Designing a minibinder for a Hydra programmed cell death protein

The target is the programmed cell death protein 5-like protein of Hydra vulgaris.

Target sequence: MADDPELEAIRAQRLAQMQSQVPNGDQQQQEAMKRELEMKNAMLTQLLDQGARARLNSIALVKPEKAKMVENMIIQMARTGQISGKLNEQSLVNILERINQQMTKESKVVINRRRYSIDSDND

Our starting point is a helical minibinder of 93 residues.

Starting sequence: SNEMVRLAKTAARLAKERAKSPPIPLAVLKDIAEYIRILLKMFGGGDKKESKKTLRTIIRIFANYFKGEVKLMILNLKNDDELFDDFYDYLMN

Here is the predicted structure of the unmutated complex.
């Protein structure tokens, strides 16, 4: 019974592939989840001025499902090009009101492009 | 397209800074809320009206120790009546 050198090469290749896979799933999964969260927050930081971010985070503390709905709507508006610049706190309030009403007949979104880099954020 | 490029650059910059470990603002607010919960449970006695008055005082004190976006987040929880009532319920539940 002759040994097949091609079969031995396949076995060695499969063993090398298994050893090159790093089985550190818990730490890698936790870092991937942190990376996803930080990416979302960075996108929202780019899309919202400081006052809007602060209000959204305050809402996220006490009513996380409502905050998630607002976040998803803002990201969708950005994907479809409906945002140019940063949303202010008043625009965020308008979005919240539309979510509260659901099925609103006013589907157009008013985007405020004023104050790209400045929020009157004195302590 | 211009928004996508701007957001991609922002995401790339954050990915670079991630190795230097800044906390997420909501995570900071959650930590602050847990300290406030402890203080409210220590000092918030009596009826609900008195407990809410105590909470407003605690929030005001905390807001003075922070600046920028974190201060705004804390002040929203005191100054917006709906958010304040929701925050009280969040702390007590």
């Amino acid at each position: 019974m002759a040994d097949d050198p091609e079969l031995e090469a396949i076995r060695a290749q499969r063993l090398a592939q298994m050893q090159s896979q790093v089985p550190n799933g818990d730490q890698q999964q936790q870092e991937a989840m942190k990376r996803e969260l930080e990416m979302k927050n960075a996108m929202l930081t780019q899309l919202l001025d400081q006052g809007a971010r602060a209000r959204l985070n305050s809402i996220a503390l006490v009513k996380p499902e409502k905050a998630k709905m607002v976040e998803n709507m803002i990201i969708q508006m950005a994907r479809t090009g409906q945002i140019s610049g940063k949303l202010n706190e008043q625009s965020l309030v308008n979005i919240l009101e539309r979510i509260n009403q659901q099925m609103t007949k006013e589907s157009k979104v008013v985007i405020n492009r004023r104050r790209y880099s400045i929020d009157s954020d004195n302590d | 397209s211009n928004e996508m490029v701007r957001l991609a650059k922002t995401a790339a910059r954050l990915a670079k800074e991630r190795a230097k470990s800044p906390p997420i603002p909501l995570a900071v607010l959650k930590d602050i809320a847990e300290y406030i919960r402890i203080l409210l449970k220590m000092f918030g006695g009596g009826d609900k009206k008195e407990s809410k008055k105590t909470l407003r005082t605690i929030i005001r004190i905390f807001a003075n120790y922070f600046k920028g976006e974190v201060k705004l987040m804390i002040l929203n929880l005191k100054n917006d009546d709906e958010l304040f009532d929701d925050f009280y319920d969040y702390l007590m539940n």

The site centers on a mostly helical stretch of the target from Q50 to K66, where hydrophobic A54, I59, L61 and V62 lie among positively charged R53, R55 and K63. Binder helices 2, 4 and 5 meet this stretch, while helix 1 lies along target residues K34 to L47. All structures and binding effects here are computed, and none has been measured. Each step makes changes to the baseline, the best binder so far.

Step 1. Problem: We try E3V/L83N. E3 in helix 1 only grazes the target, while L83 in helix 5 packs against target I59. Do you call the prediction better, worse or a tie? Solution: Far worse, so the baseline stays. No reliable pose emerges. Polar asparagine may be a poor partner for I59, though the two changes cannot be separated.

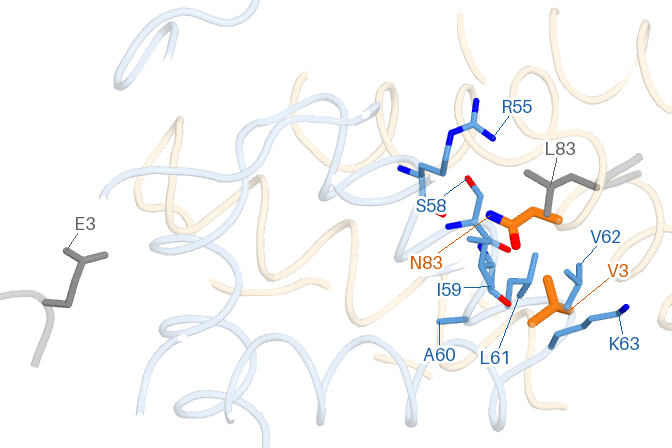
L83N, from E3V/L83N, near target I59 and V62, with the old side chain gray, the new one orange and target residues blue. Throughout, dashed lines are the polar contacts of just the one model drawn; the text counts only contacts that most of the models share.

Step 2. Problem: L29 in helix 2 rests on target L61. Does L29N reduce predicted binding? Solution: No, it roughly holds, and we keep the baseline. N29 only brushes target N57 and L61, and the pose shifts. Binder L26 loses target A60, while binder M73 and N76 gain packing on target S58 and R55, which may compensate.

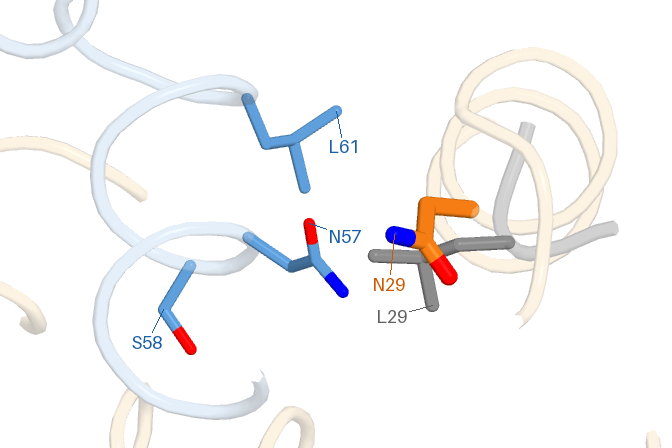
L29N beside target N57, S58 and L61.

Step 3. Problem: K30 in helix 2 just reaches target L61. Is K30R predicted to bind less well than the baseline? Solution: No, about as well, so the baseline stands. Arginine also just reaches L61, and trading one long positive side chain for another probably matters little at this edge.

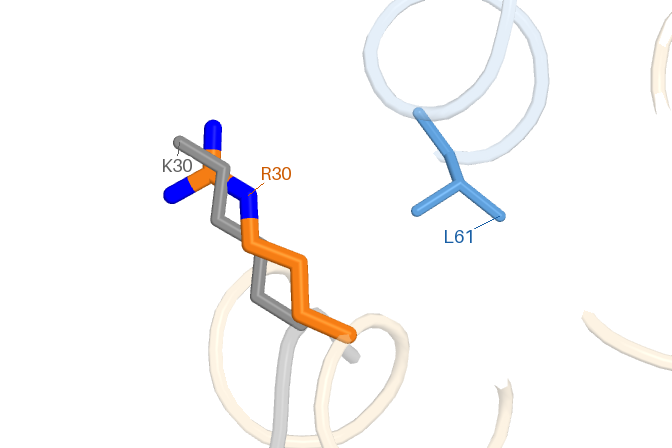
K30R beside target L61.

Step 4. Problem: Now take G68Y/N76S/L83S. Loop residue G68 grazes target Q50, N76 in helix 4 grazes target A54, R55, S58 and E89, and L83 packs on target I59. Does predicted binding improve? Solution: No, it is far worse, and we discard the variant. Its pose is uncertain. Position 83 has again turned polar, but replacing a flexible loop glycine or shortening N76 could also be responsible.

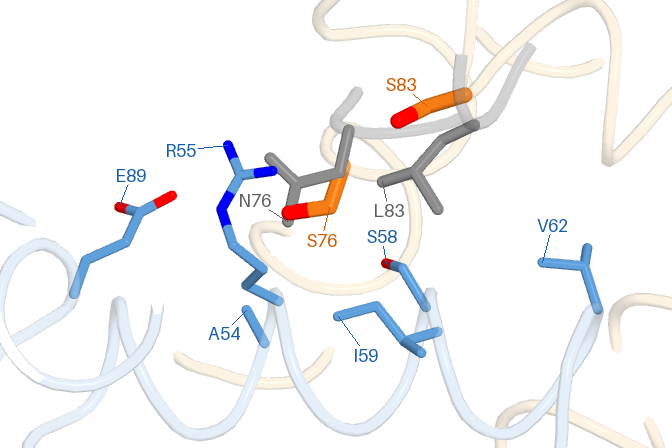
N76S and L83S with target R55, S58 and I59.

Step 5. Problem: A11 in helix 1 packs against target M39. Where does A11S stand relative to the baseline in predicted binding? Solution: Ahead, and it becomes the new baseline. S11 has no consistent contact with the target, so the contacts do not explain the gain.

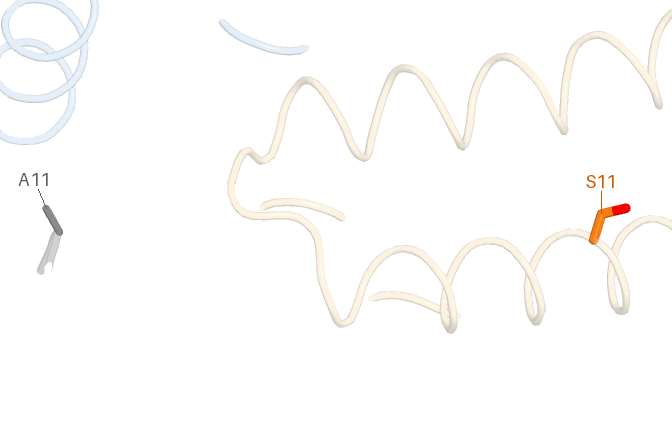
A11S, with no target residue near enough to draw.

Step 6. Problem: Consider L72A/E82K/Y90H. L72 in helix 4 packs on target Q50 and A54. In helix 5, E82 forms a salt bridge with target K66, and Y90 lies against target L61 and V62. Is this a weaker or stronger partner? Solution: Weaker, the prediction says, so the baseline stays. A72 barely reaches A54, and K82 loses the bridge. H90 hydrogen-bonds to the backbone of L61 and V62 but packs only on V62, which binder L83 now touches too. The lost packing and charge pairing probably outweigh these additions.

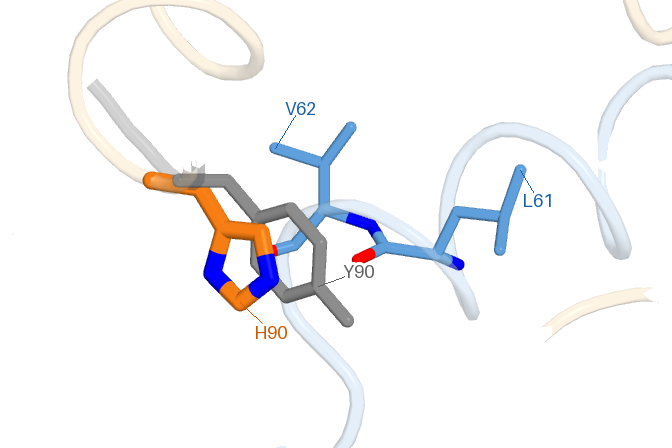
Y90H beside target L61 and V62.

Step 7. Problem: In the current baseline, neither L14 in helix 1 nor L75 in helix 4 touches the target consistently. Is L14E/L75N predicted to be better, worse or tied? Solution: Better, and both changes carry forward. E14 packs against target R11 and forms a salt bridge with it, while N75 stays out of contact. Binder R6 pairs with target D4, and binder L7 packs on target E6, although binder E3 also nears that negative charge. Helix 1 now lies along the target's N-terminal helix. The E14 bridge plausibly helps hold it there, but neither change is tested alone.

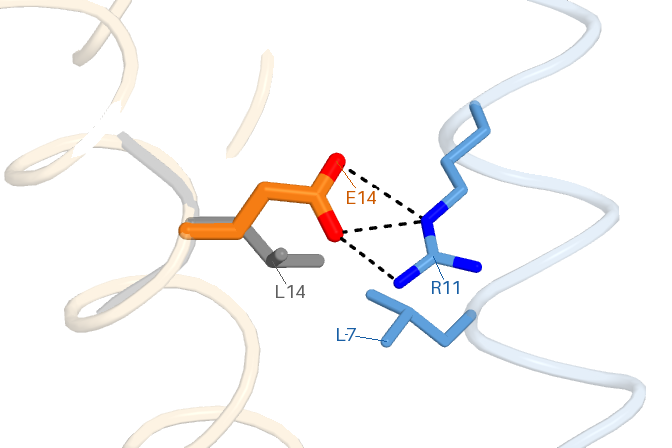
L14E with target L7 and R11.

Step 8. Problem: E34 in helix 2 packs against target R14. Does E34G lower predicted binding? Solution: No, it stays about level, and the baseline is unchanged. G34 only skims target R14 and Q17, but binder I38 gains packing on Q17, perhaps making up for the missing side chain.

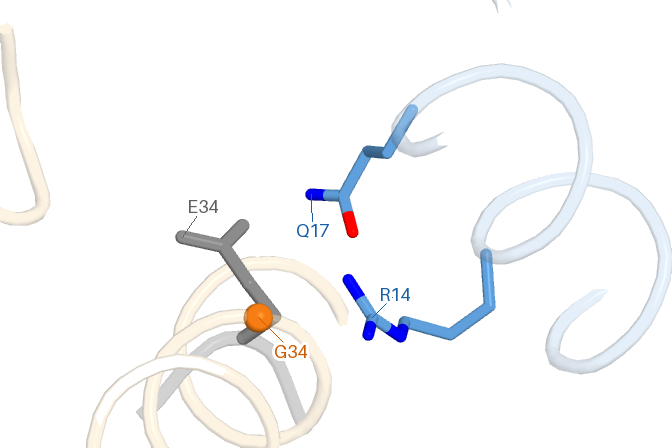
E34G with target R14 and Q17.

Step 9. Problem: L77 in helix 4 packs on target S58, and Y90 on target L61 and V62. Is L77R/Y90N expected to bind less well than the baseline? Solution: Yes, far less well, so we drop it. It cannot be placed with confidence. Arginine may be unwelcome near target R55, and asparagine offers the hydrophobic pair much less surface than tyrosine; either could matter.

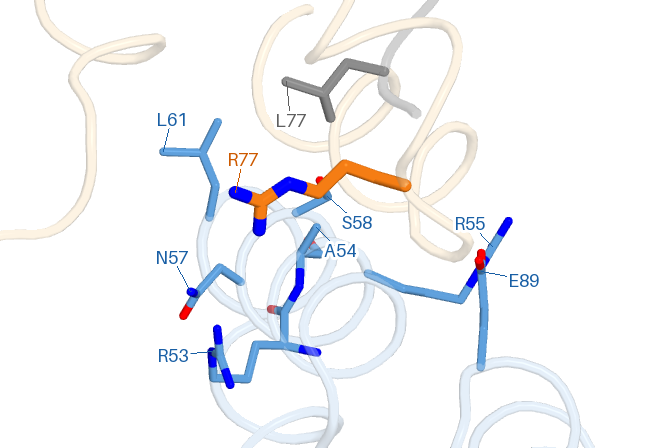
L77R with target R55, S58 and L61.

Step 10. Problem: In helix 5, L83 meets target I59, and D86 packs against target V62 and K63. Does L83I/D86Q raise predicted binding? Solution: No, it falls, and the baseline stays. Both new residues keep those partners, and binder L77 gains target L61, but helix 1 loses its contacts with target D4 and E6. Removing a negative charge near K63 or branching the side chain at 83 might hurt, though the local contacts give no clear explanation.

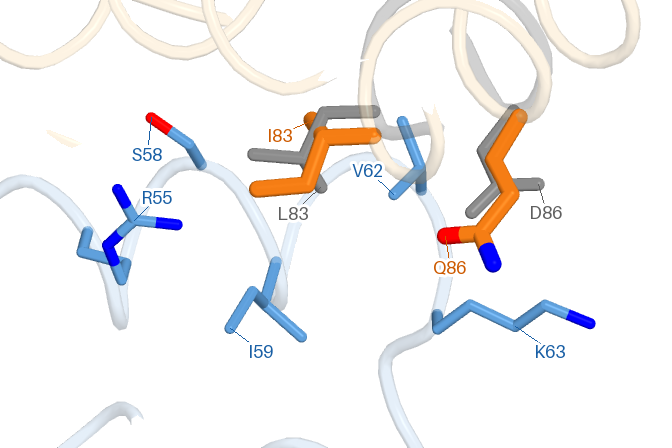
L83I and D86Q with target I59, V62 and K63.

Step 11. Problem: E14 forms its salt bridge with target R11, and I38 in helix 2 packs on target I10 and Q13. Where does the prediction place E14D/I38V? Solution: About level with the baseline, which we retain. D14 keeps the bridge and packs on target L7, while V38 keeps both partners. Binder R18, E34 and R37 pick up target R14, M18 and Q17, respectively. Shorter side chains of the same chemistry seem sufficient here.

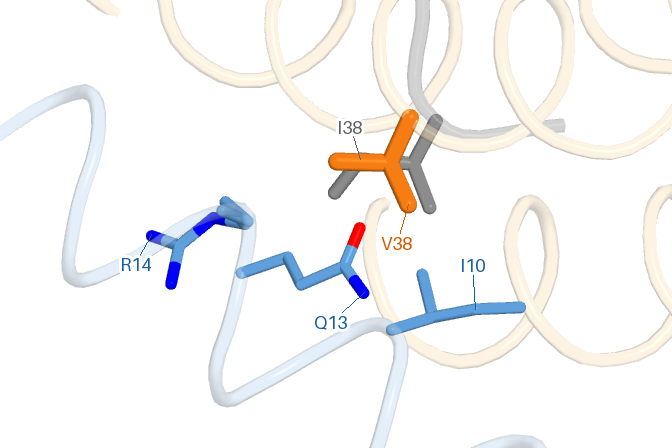
I38V with target I10, Q13 and R14.

Step 12. Problem: Next is M73W/D86M/Y90W. M73 in helix 4 packs on target A54 and N57, and its backbone hydrogen-bonds to target S58. D86 touches target V62 and K63, and Y90 touches target L61 and V62. Is the variant a weaker or stronger partner? Solution: Much weaker in the prediction, so it is set aside. No dependable pose is found. The bulky tryptophans may crowd the interface, and methionine removes the acid beside K63, but no single change can be blamed.

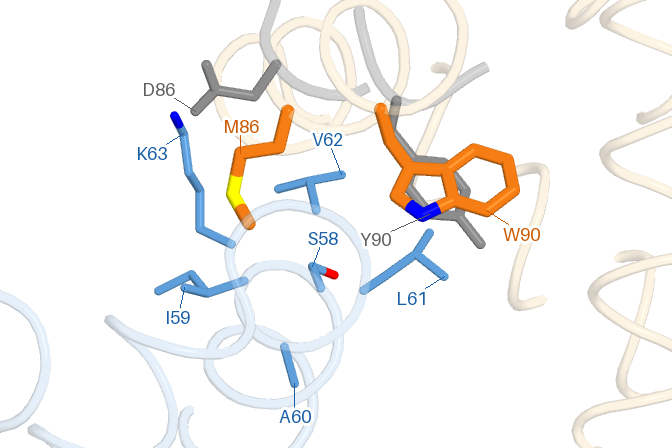
Y90W and D86M with target L61, V62 and K63.

Step 13. Problem: R6 in helix 1 forms a salt bridge with target D4. In helix 2, E34 packs on target R14, and L39 grazes target I10. Is the forecast for R6E/E34R/L39A better, worse or a tie? Solution: Roughly a tie, so the baseline remains. None of the new residues holds a contact, and binder L7 and T10 lose their packing on target E6 and L7. Binder E3 also leaves like-charged target E6. That relief may offset the losses, or these contacts may simply contribute little.

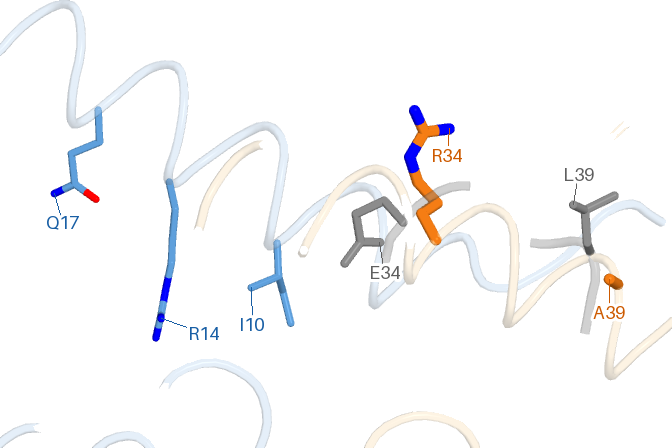
E34R and L39A with target I10, R14 and Q17.

Step 14. Problem: S11 lightly touches target L7 and I10, E34 packs on target R14, and L72 packs on target Q50 and A54. Does S11V/E34G/L72Q reduce predicted binding? Solution: No, it increases it, and all three changes enter the baseline. V11 still touches its neighbors only lightly. The G34 backbone hydrogen-bonds to target Q17, which binder I38 now packs against, and Q72 hydrogen-bonds to target Q50. Since E34G alone ties in step 8, the gain probably needs one or both of the other changes. Pairing the glutamine amides is a plausible contributor.

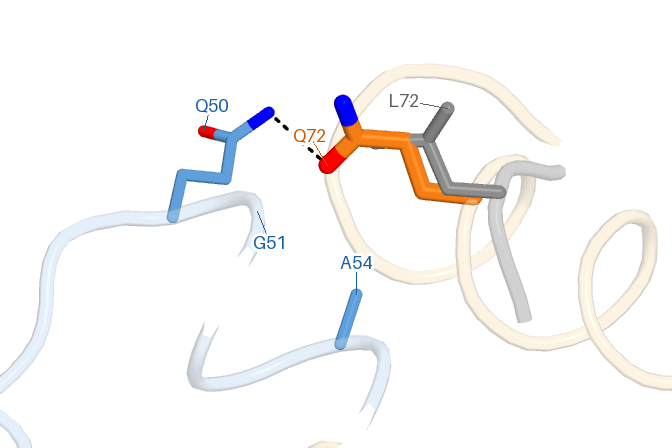
L72Q with target Q50, G51 and A54.

Step 15. Problem: Q72 hydrogen-bonds to target Q50, N76 packs on target R55, and Y90 packs on target L61 and V62. Is Q72K/N76L/Y90F predicted to bind less well than the baseline? Solution: Yes, by a wide margin, and we keep the baseline. K72 loses the hydrogen bond and only skims target G51 and A54. L76 packs on A54 and R55, and F90 keeps the tyrosine's partners. The lost bond and added positive charge near target R53 and R55 are suspects, though the other changes may share the cost.

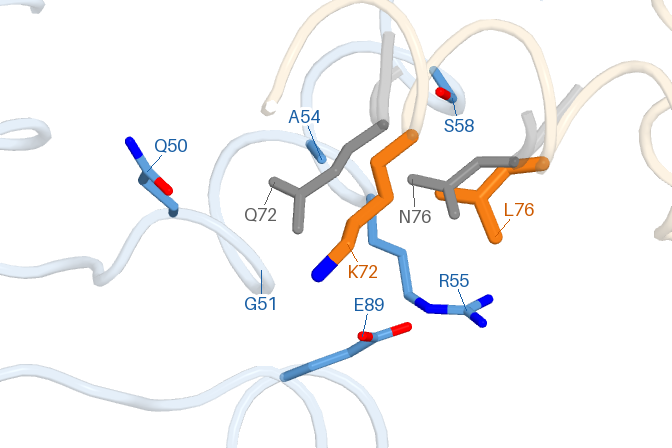
N76L and Q72K with target Q50, A54 and R55.

Step 16. Problem: E14 pairs with target R11. In helix 2, L26 packs on target N57, A60 and L61, and K30 brushes target R14 and L61. Does E14Y/L26R/K30N improve predicted binding? Solution: No, it drops sharply, and the baseline stands. The pose is no longer trustworthy. Tyrosine cannot form the salt bridge, and arginine puts charge against a largely hydrophobic patch, so both parts of the interface may suffer.

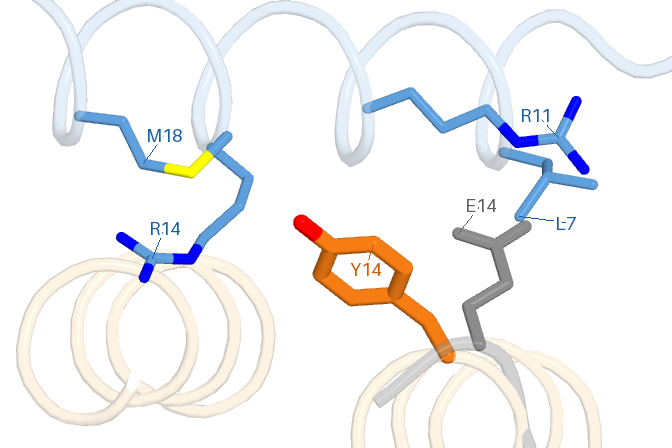
E14Y with target L7, R11 and R14.

Step 17. Problem: The binder's own I59, in helix 3, has no lasting contact with the target. Where does I59T stand in predicted binding? Solution: About even with the baseline, which stays. T59 is also out of contact, which probably explains the indifference.

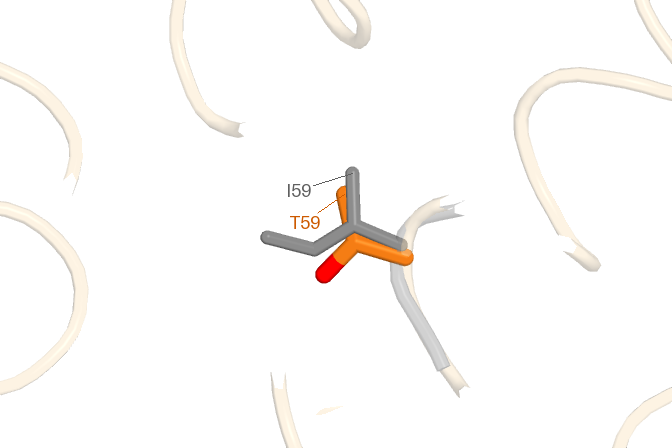
I59T, with no target residue close enough to show.

The best design is the baseline from step 14. It carries A11V/L14E/E34G/L72Q/L75N relative to the start and is predicted to bind far better, with a confidently modelled interface.

Final sequence: SNEMVRLAKTVAREAKERAKSPPIPLAVLKDIAGYIRILLKMFGGGDKKESKKTLRTIIRIFANYFKGEVKQMINNLKNDDELFDDFYDYLMN

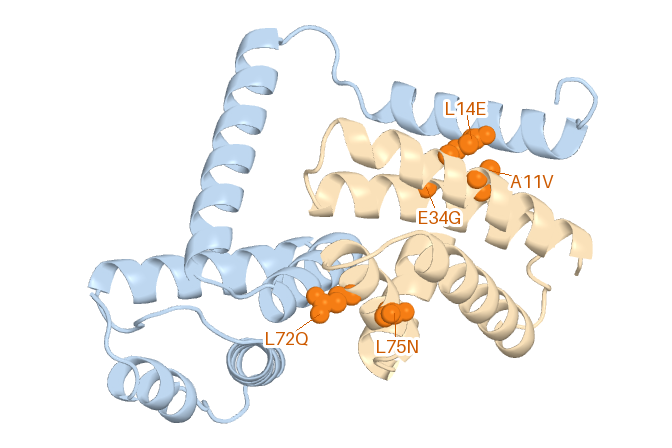
The final complex, with the target pale blue, the binder pale orange and side chains that differ from the start as orange spheres.

What does this target want? The predictions favor hydrophobic cover for its I59, A60, L61 and V62, supplied by binder L26, L83, F87 and Y90, with M73 and L77 against the neighboring A54, N57 and S58. Every variant that alters 83 or 90 falls behind, although each also carries other changes. Around this patch, the favored design places acids by the target's positive residues: binder E69 at R53, D80 at R55 and D86 at K63. Glutamine at binder 72 offers target Q50 a hydrogen bond.

Along the target's N-terminal helix, the predictions favor an acid at binder 14, either glutamate or aspartate, to meet R11. Binder D31 pairs with target R14, and Y35, M42 and isoleucine or valine at 38 cover target I10. Glycine at binder 34 allows a backbone hydrogen bond to target Q17, though this position, like binder 6 and 29, appears tolerant.

The combinations to avoid, on these predictions, are those that put polar or charged residues at binder 26, 77 or 83, crowd 73 and 90 with tryptophan, or remove acids and add positive charge near the target's arginines and lysines.